# Reshaping a nanobody against an Mth938-like protein

The target was an Mth938-like domain-containing protein from Sphingomonadales, possibly a single domain of it. Its site spanned strands, helices and loops, mixing hydrophobic side chains with arginines and glutamates.

Target sequence: MRPSPSRIEGRTADGWVVAGRLYRPALLLTQAFAGTLPRLDFAALESVQLPELEGVELLLLGTGDTLRRPPMAFTEALRPRGWRVEPMDSASAARTFNVLAAEERLVGALIL

Starting nanobody: QVKLEESGGGLVQAGGSLRLSCAASGRTSRIYSMGWFRQTPGKERELVAAIILLAGVGHYADSVKGRFTISRDNAKSTVYLQMNSLKPEDTAVYYCAAEVWGTTDDYWGPGTQVTVSS

Backbone model:
């Protein structure tokens, strides 16, 4: 049985697993979208442009093995979309996304 | 529309423990996250720990990971911060904060002083 695209199944050395597919270096996931952003690491958050996605009110930002505060520019670029950013370590972001998405909350995840 | 009240602060010797509580009242059903920030004079508030209430998943600043534990009691609209192995560097005013679905407004408590003597 294949899990829904909105469920994060785990992390391997080669990336994040969603619906049996690998996503690296970063996973961008919503209820209706799963993809990767090329060359995205934490430093690149200052200038990244995320695709316009529907159904997001809260973006969980997995900042890697530890929680790191994202650049203000990242959060400010998303404010006009009505997206609030909640940073956390990446494992916490994955677990949180799975619960909130299963409860049909308007959540997305960007996980490094 | 949400009111937060902290308790449990005080003076403790290095190596000791304290447990902070934050009770939310008012229109609490839309709160999705509660957490703790701390501030020393002349510095910005920094995140200590937060918990996504529905998921029960806590996340922590690196400086407290392994020593502090955040937990929740959804029936009481209350979160707790168990602070173990306290260090003088943990001395600060600790503020409870809450985030609510559908708004960008954050709610804050008045703060509680934690002082860790060496």
């Amino acid at each position: 049985m294949r899990p829904s695209p909105s469920r994060i199944e785990g992390r391997t050395a080669d990336g994040w697993v969603v619906a049996g597919r690998l996503y690296r270096p970063a996973l961008l996931l919503t209820q209706a979208f799963a993809g990767t952003l090329p060359r995205l690491d934490f430093a690149a958050l200052e200038s990244v442009q995320l695709p316009e996605l529907e159904g997001v009110e809260l973006l969980l930002l997995g900042t890697g093995d530890t929680l790191r505060r994202p650049p203000m520019a990242f959060t400010e670029a998303l404010r006009p979309r009505g997206w609030r950013v909640e940073p956390m370590d990446s494992a916490s972001a994955a677990r949180t996304f799975n619960v909130l998405a299963a409860e049909e909350r308007l959540v997305g995840a960007l996980i490094l | 529309q949400v009111k937060l009240e902290e308790s449990g602060g005080g003076l403790v010797q290095a190596g000791g423990s304290l447990r902070l509580s934050c009770a939310a009242s008012g229109r609490t059903s839309r709160i999705y996250s509660m957490g703790w920030f701390r501030q020393t004079p002349g510095k910005e508030r920094e995140l200590v720990a937060a918990i996504i209430l529905l998921a029960g998943v806590g996340h922590y600043a690196d400086s407290v990971k392994g020593r502090f534990t955040i937990s929740r009691d959804n029936a009481k609209s209350t979160v707790y911060l168990q602070m173990n192995s306290l260090k003088p560097e943990d001395t600060a005013v600790y503020y409870c904060a809450a985030e609510v679905w559908g708004t960008t407004d954050d709610y804050w408590g008045p703060g509680t002083q934690v002082t860790v003597s060496s």

All structures and binding effects here were predicted by computer, not measured in a laboratory. Numbering runs sequentially along each chain, without an antibody scheme. Each round made replacements in the reference, the best binder so far.

## Round 1: valine 57 to isoleucine, glutamate 99 to leucine, valine 100 to leucine

In the binder's CDR2 loop, Val57 rested against target Ser92 and Arg95. In CDR3, Glu99 met target Arg84 near Glu86, while Val100 grazed Arg84. My read on this trio: probably a gain in predicted affinity. It became the reference.

Ile57 kept the Arg95 contact, and both leucines stayed by Arg84. Removing a negative charge beside Glu86 may have helped, though the replacements came together.

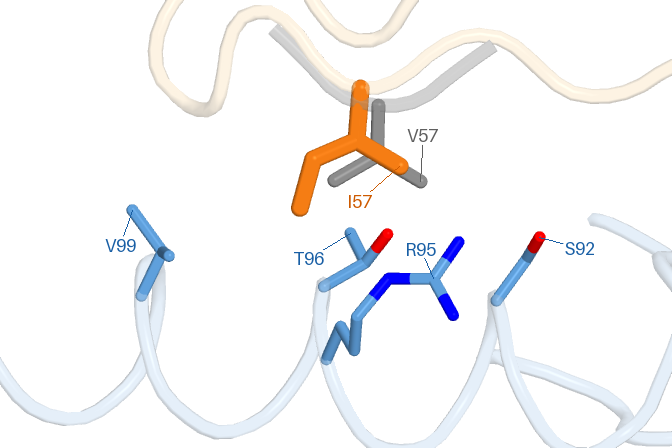
Valine 57 to isoleucine, old side chain gray and new orange, with target Ser92, Arg95, Thr96 and Val99 in blue. The close-ups each come from a single predicted structure, whose polar contacts are dashed; a bond that most other predictions lack is treated as absent in the text.

## Round 2: isoleucine 52 to phenylalanine

CDR2's Ile52 nestled against target Glu86, Thr96 and Leu100. With phenylalanine in place, the binder was predicted to underperform the reference.

The ring also reached target Leu58, Leu60 and Met88, but contacts with Leu67, Arg69 and Arg105 were lost elsewhere. Its bulk may have shifted the binder.

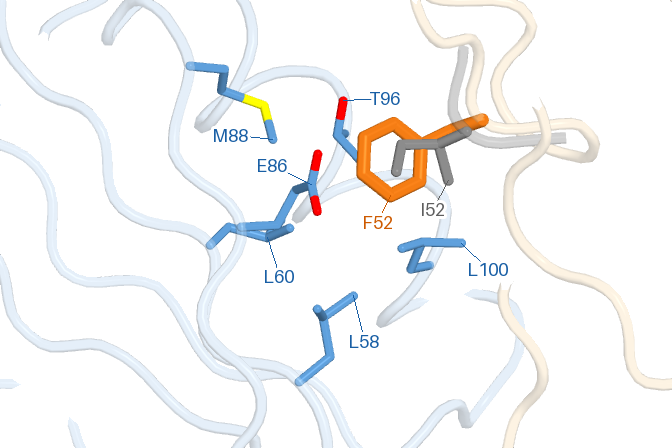
Isoleucine 52 to phenylalanine among target Leu58, Leu60, Glu86, Met88, Thr96 and Leu100.

## Round 3: tyrosine 32 to glutamate, glycine 58 to leucine, tryptophan 101 to histidine

CDR1's Tyr32 touched target Leu58 and Arg84, CDR2's Gly58 brushed Ser92, and CDR3's Trp101 lay against Glu57, Leu58 and Arg105. The model said these replacements greatly weakened the interface.

No reliable binding arrangement emerged. Losing two large aromatics around target Leu58 is one possible cause.

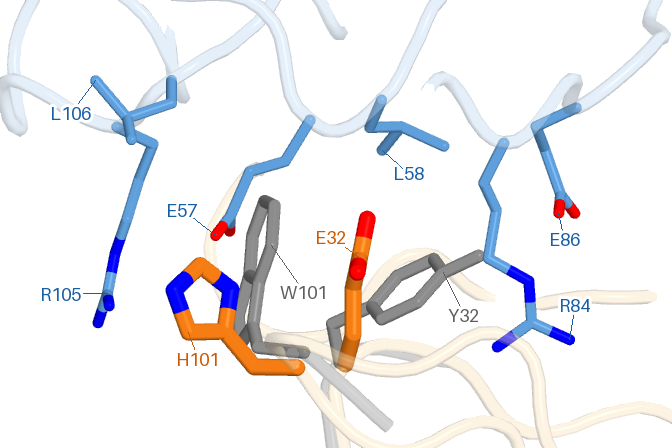
Tyrosine 32 to glutamate and tryptophan 101 to histidine, overlaid on the earlier pose, near target Glu57, Leu58, Arg84 and Arg105.

## Round 4: alanine 55 to leucine

CDR2's Ala55 sat against Val99 on a target helix. If leucine went in, the prediction ran, binding was likely to be far poorer.

The binder could not be placed with confidence, perhaps because the helix left room for only a small side chain.

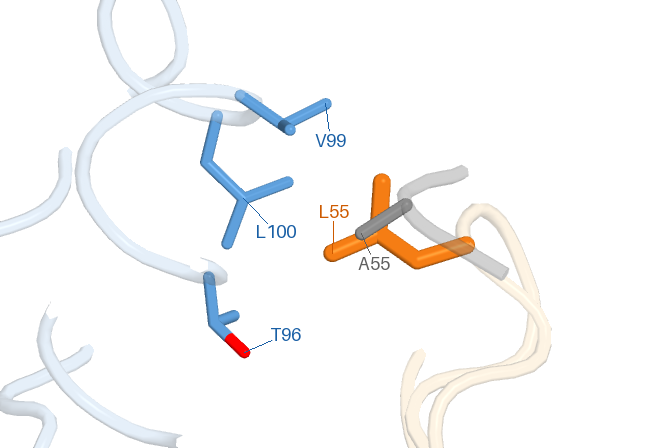
Alanine 55 to leucine beside target Thr96, Val99 and Leu100.

## Round 5: tyrosine 32 to lysine, alanine 55 to methionine, isoleucine 57 to glutamine

Binder Tyr32 contacted target Leu58 and Arg84, while Ala55 and Ile57 met target Val99 and Arg95, respectively. When it came to this set, predicted binding got much worse.

The pose was uncertain. Crowding at position 55 would echo round 4, but any of the three could have been responsible.

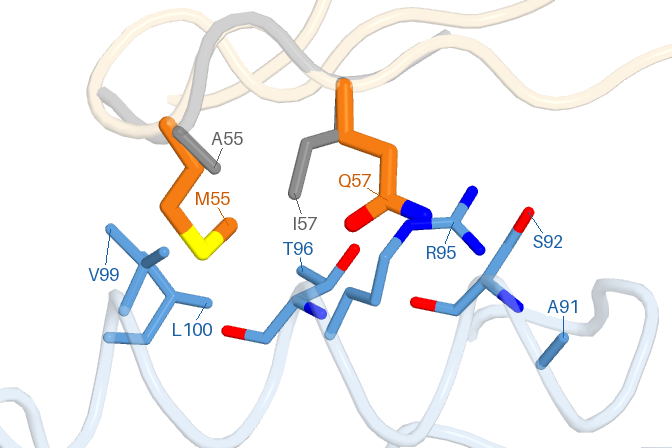
Alanine 55 to methionine and isoleucine 57 to glutamine, overlaid on the earlier pose, near target Arg95, Thr96 and Val99.

## Round 6: serine 33 to leucine, threonine 103 to arginine

CDR1's Ser33 skimmed target Glu86, and the backbone of CDR3's Thr103 hydrogen-bonded to target Arg84. When both replacements entered the reference, modelled binding declined sharply.

There was no trustworthy complex to explain why.

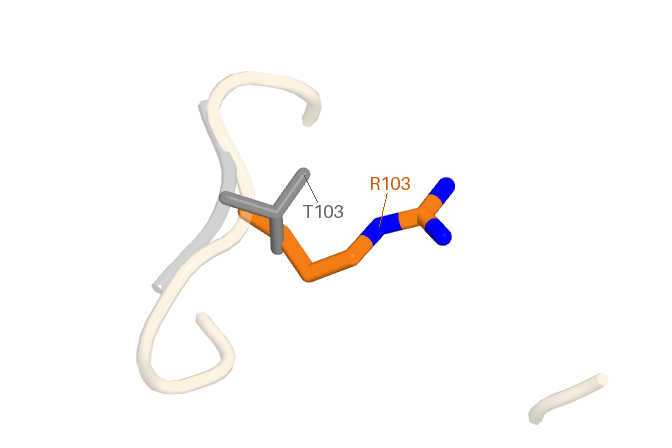
Threonine 103 to arginine, overlaid on the earlier pose.

## Round 7: tyrosine 32 to leucine

Binder Tyr32 leaned on target Leu58 and Arg84. My read on leucine here: probably a loss in predicted affinity.

Leu32 retained only Leu58, and binder Trp101 lost target Glu57. The longer, flat ring seemed better able to span the two strand residues.

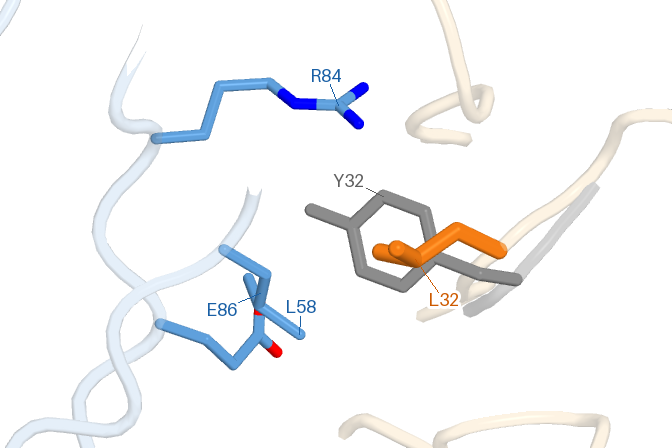
Tyrosine 32 to leucine with target Leu58, Arg84 and Glu86.

## Round 8: isoleucine 52 to valine, aspartate 106 to lysine

Binder Ile52 touched target Glu86, Thr96 and Leu100, and CDR3's Asp106 formed a salt bridge with target Arg84. With both replaced, the binder fell far below the reference in the prediction.

No dependable pose appeared. Lysine might repel Arg84, and the shorter valine might loosen the packing.

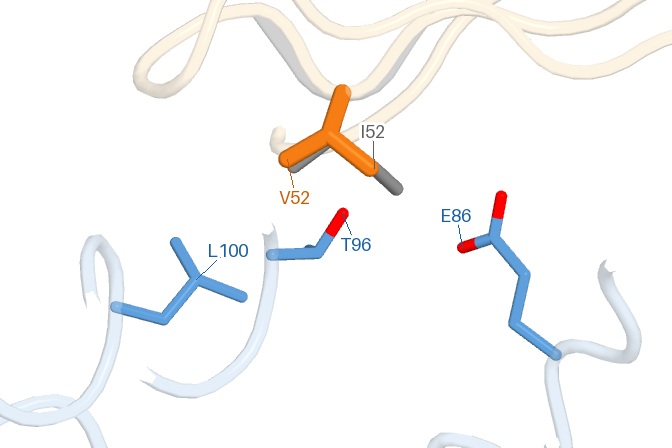
Isoleucine 52 to valine with target Glu86, Thr96 and Leu100.

## Round 9: leucine 54 to phenylalanine

CDR2's Leu54 lay among target Leu100, Glu103 and Arg105. According to the model, phenylalanine severely weakened the interface.

The binder's placement became doubtful. A rigid ring may not have fitted where branched leucine did.

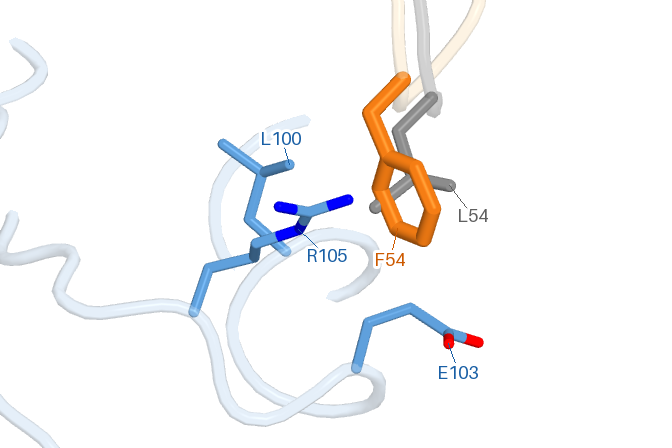
Leucine 54 to phenylalanine with target Leu100, Glu103 and Arg105.

## Round 10: leucine 99 to methionine, threonine 103 to glutamate

Both binder residues engaged target Arg84, Leu99 by packing and Thr103 through its backbone. If both were replaced, binding was expected to be comparable, so the reference stayed.

Both interactions survived, which fits a backbone hydrogen bond needing no particular side chain.

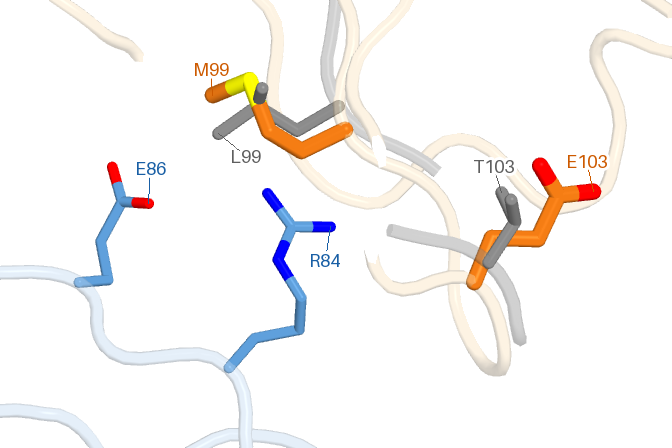
Leucine 99 to methionine and threonine 103 to glutamate near target Arg84 and Glu86.

## Round 11: threonine 103 to serine

Binder Thr103 still held target Arg84 through its backbone. When it came to serine, predicted binding got better, and the replacement was kept.

That bond persisted, and binder Tyr32 gained a hydrogen bond to target Glu86. Dropping a methyl group may have let the loops settle differently.

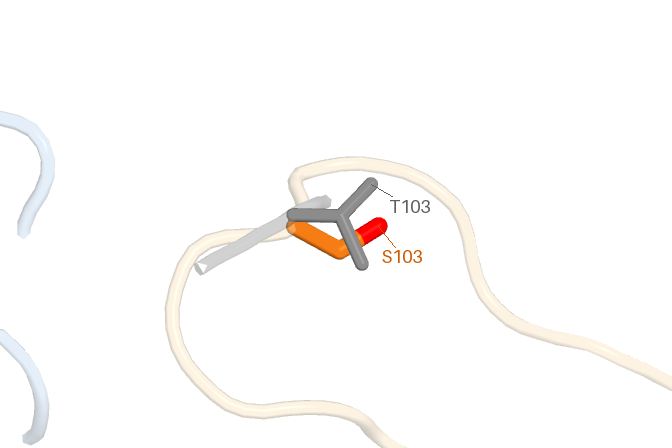
Threonine 103 to serine in close-up.

## Round 12: histidine 59 to valine

CDR2's His59 hydrogen-bonded to target Glu86 and pressed against it and Met88. When valine was introduced, computed binding declined.

Val59 touched only Met88. Its nonpolar side chain could not hydrogen-bond to Glu86, the likely cost.

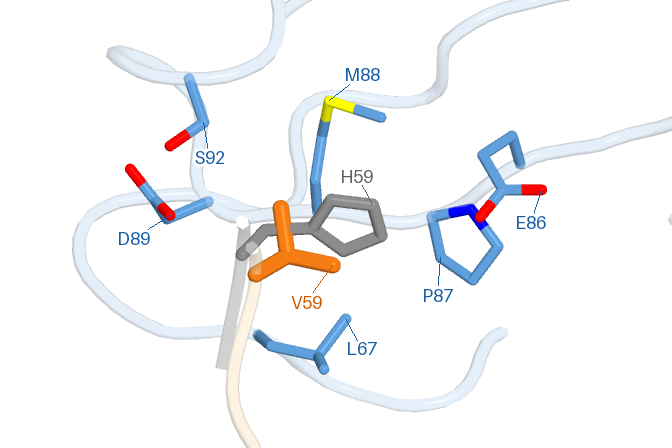
Histidine 59 to valine near target Leu67, Glu86 and Met88.

## Round 13: isoleucine 52 to phenylalanine

This replacement returned, now alongside binder Ser103, with Ile52 still against target Glu86, Thr96 and Leu100. My read: probably a large loss in predicted affinity.

This time no convincing pose formed, again suggesting too much bulk.

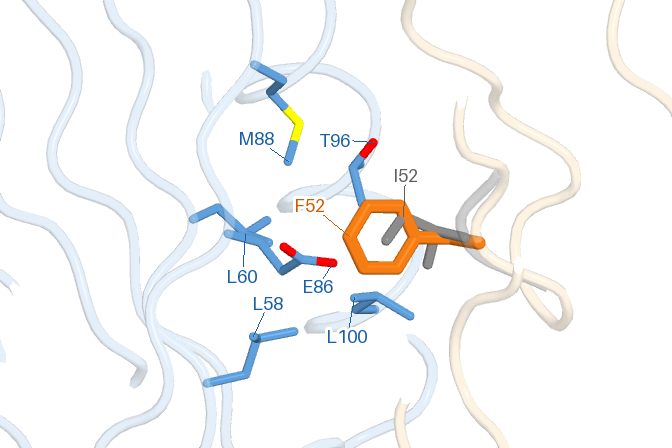
Isoleucine 52 to phenylalanine near target Glu86, Met88, Thr96 and Leu100.

## Round 14: isoleucine 52 to phenylalanine, threonine 104 to arginine

Binder Ile52 had those same neighbors, while CDR3's Thr104 hardly reached target Arg79 and Arg84. With this pair in place, the modelled binder badly underperformed the reference.

Phe52 spread its contacts as in round 2, and Arg104 hydrogen-bonded to target Arg79's backbone. However, Tyr32's bond to target Glu86 vanished, as did contacts with Leu67 and Arg105. The local gains apparently came at the expense of overall fit.

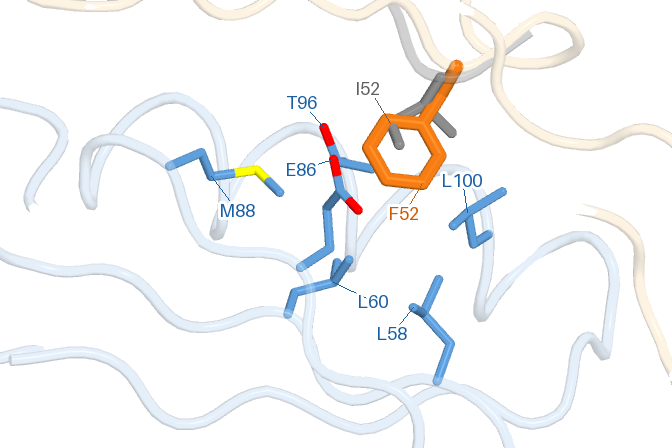
Isoleucine 52 to phenylalanine with target Leu58, Leu60, Glu86, Met88, Thr96 and Leu100.

## Round 15: histidine 59 to valine, glycine 102 to arginine

Binder His59 engaged target Glu86 and Met88, and CDR3's Gly102 brushed target Glu57. The model said the pair weakened the interface.

Arg102 formed a salt bridge with Glu57, but this seemingly could not offset Val59 again giving up Glu86.

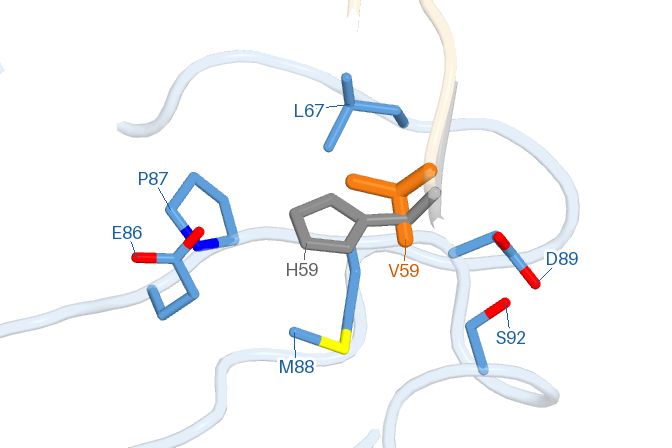
Histidine 59 to valine beside target Glu86, Pro87 and Met88.

## Round 16: serine 103 to glutamine, threonine 104 to serine

Binder Ser103's backbone bonded to target Arg84, and Thr104 lightly touched target Arg79 and Arg84. If both replacements were made, binding was expected to be better. Both were carried forward.

Gln103 traded the Arg84 bond for one to Arg79's backbone and rested on target Gly82, while Ser104 only grazed Arg84. Glutamine's reach may have helped, though it was not tested alone.

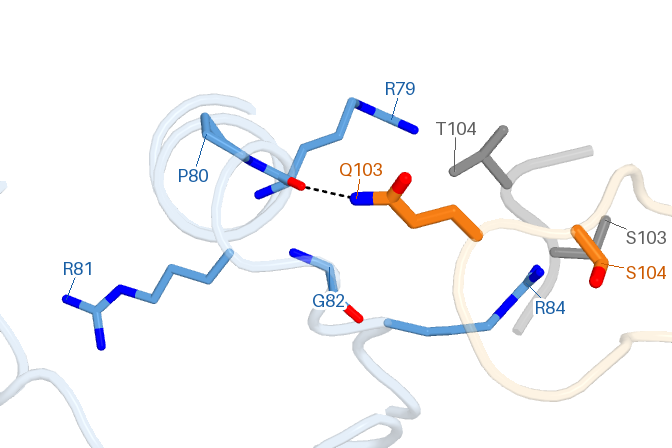
Serine 103 to glutamine and threonine 104 to serine near target Arg79, Gly82 and Arg84.

## Round 17: histidine 59 to lysine

Binder His59 lay over target Glu86 and Met88, hydrogen-bonding to the former. As for lysine here, predicted binding got better, giving a new reference.

Lys59 formed a salt bridge with target Glu86, hydrogen-bonded to Pro87's backbone and touched Leu67. A flexible chain with a positive tip plausibly suited this acidic spot.

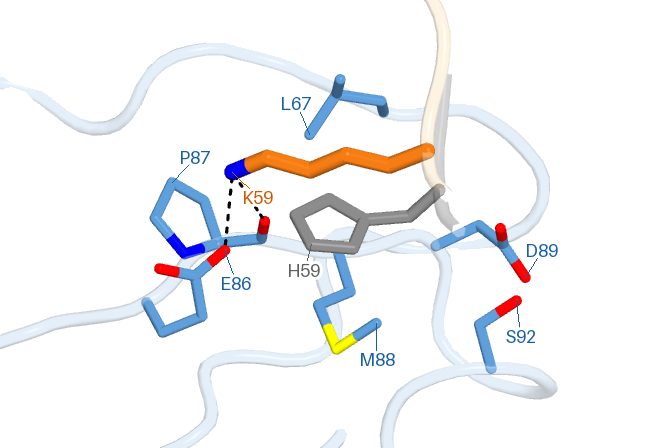
Histidine 59 to lysine with target Leu67, Glu86, Pro87 and Met88.

## Round 18: leucine 100 to tryptophan

By now, binder Leu100 made a backbone hydrogen bond to target Arg84. When tryptophan was introduced, predicted binding declined steeply.

The model could not settle on a pose. The large ring may have disturbed CDR3's shape.

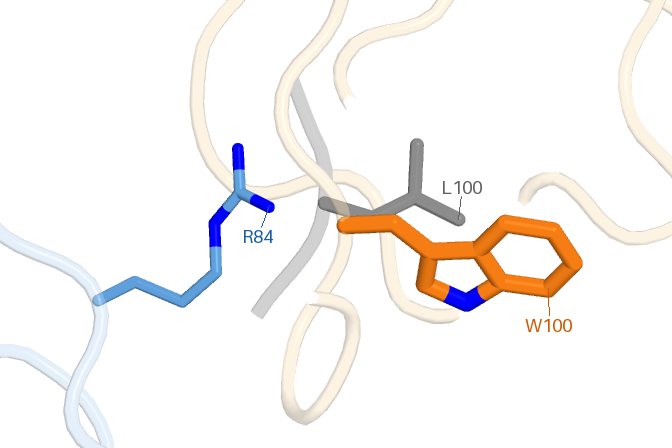
Leucine 100 to tryptophan beside target Arg84.

## Round 19: leucine 99 to glutamate

Binder Leu99 made only glancing contact with target Arg84 and Glu86. My read on restoring glutamate: probably a large loss in predicted affinity.

Glu99 formed a salt bridge with Arg84 but sat near the negative Glu86, and binder Arg30, Tyr32 and Leu54 lost contacts. Repulsion probably outweighed the bridge, supporting the interpretation of round 1.

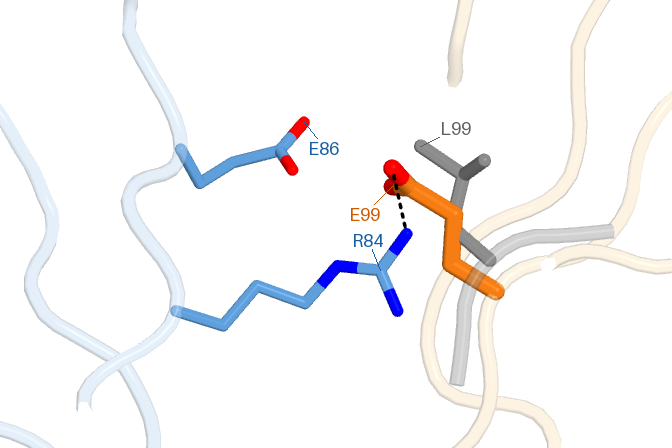
Leucine 99 to glutamate with target Arg84 and Glu86.

## What this target wants from a binder

The best design came from round 17, with a confidently modelled interface and far better predicted binding than the start. It carried Ile57, Lys59, Leu99, Leu100, Gln103 and Ser104.

Final sequence: QVKLEESGGGLVQAGGSLRLSCAASGRTSRIYSMGWFRQTPGKERELVAAIILLAGIGKYADSVKGRFTISRDNAKSTVYLQMNSLKPEDTAVYYCAALLWGQSDDYWGPGTQVTVSS

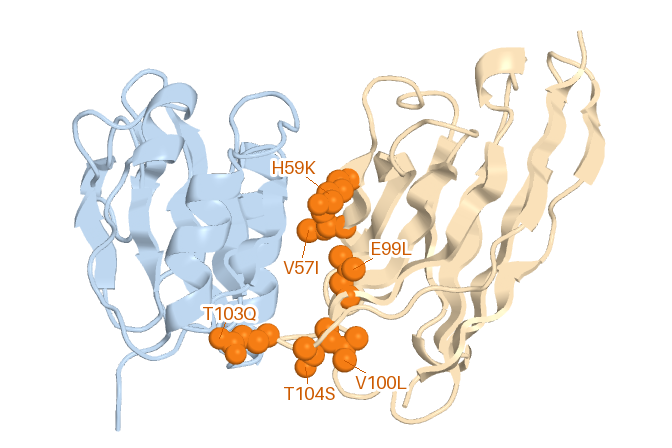
The final complex, target pale blue and binder pale orange, with side chains that differ from the start as orange spheres.

The predictions favored aliphatic CDR2 side chains against the target's helix: Ile52, Leu54, Ile57 and a small Ala55. They also favored keeping the binder's aromatic Tyr32 against target Leu58, which Trp101 touched too, although Trp101 was never replaced alone.

Charges paired up around this core, with binder Lys59, Asp106 and Arg30 meeting target Glu86, Arg84 and Glu57, respectively. In CDR3, the preferred design had an uncharged residue at 99, a backbone bond from Leu100 to target Arg84, and polar Gln103 reaching the target's backbone.

The predictions argued against extra bulk at binder positions 52, 54, 55 and 100, against valine at 59, and against a negative charge beside target Glu86. Added contacts did not by themselves make a better design.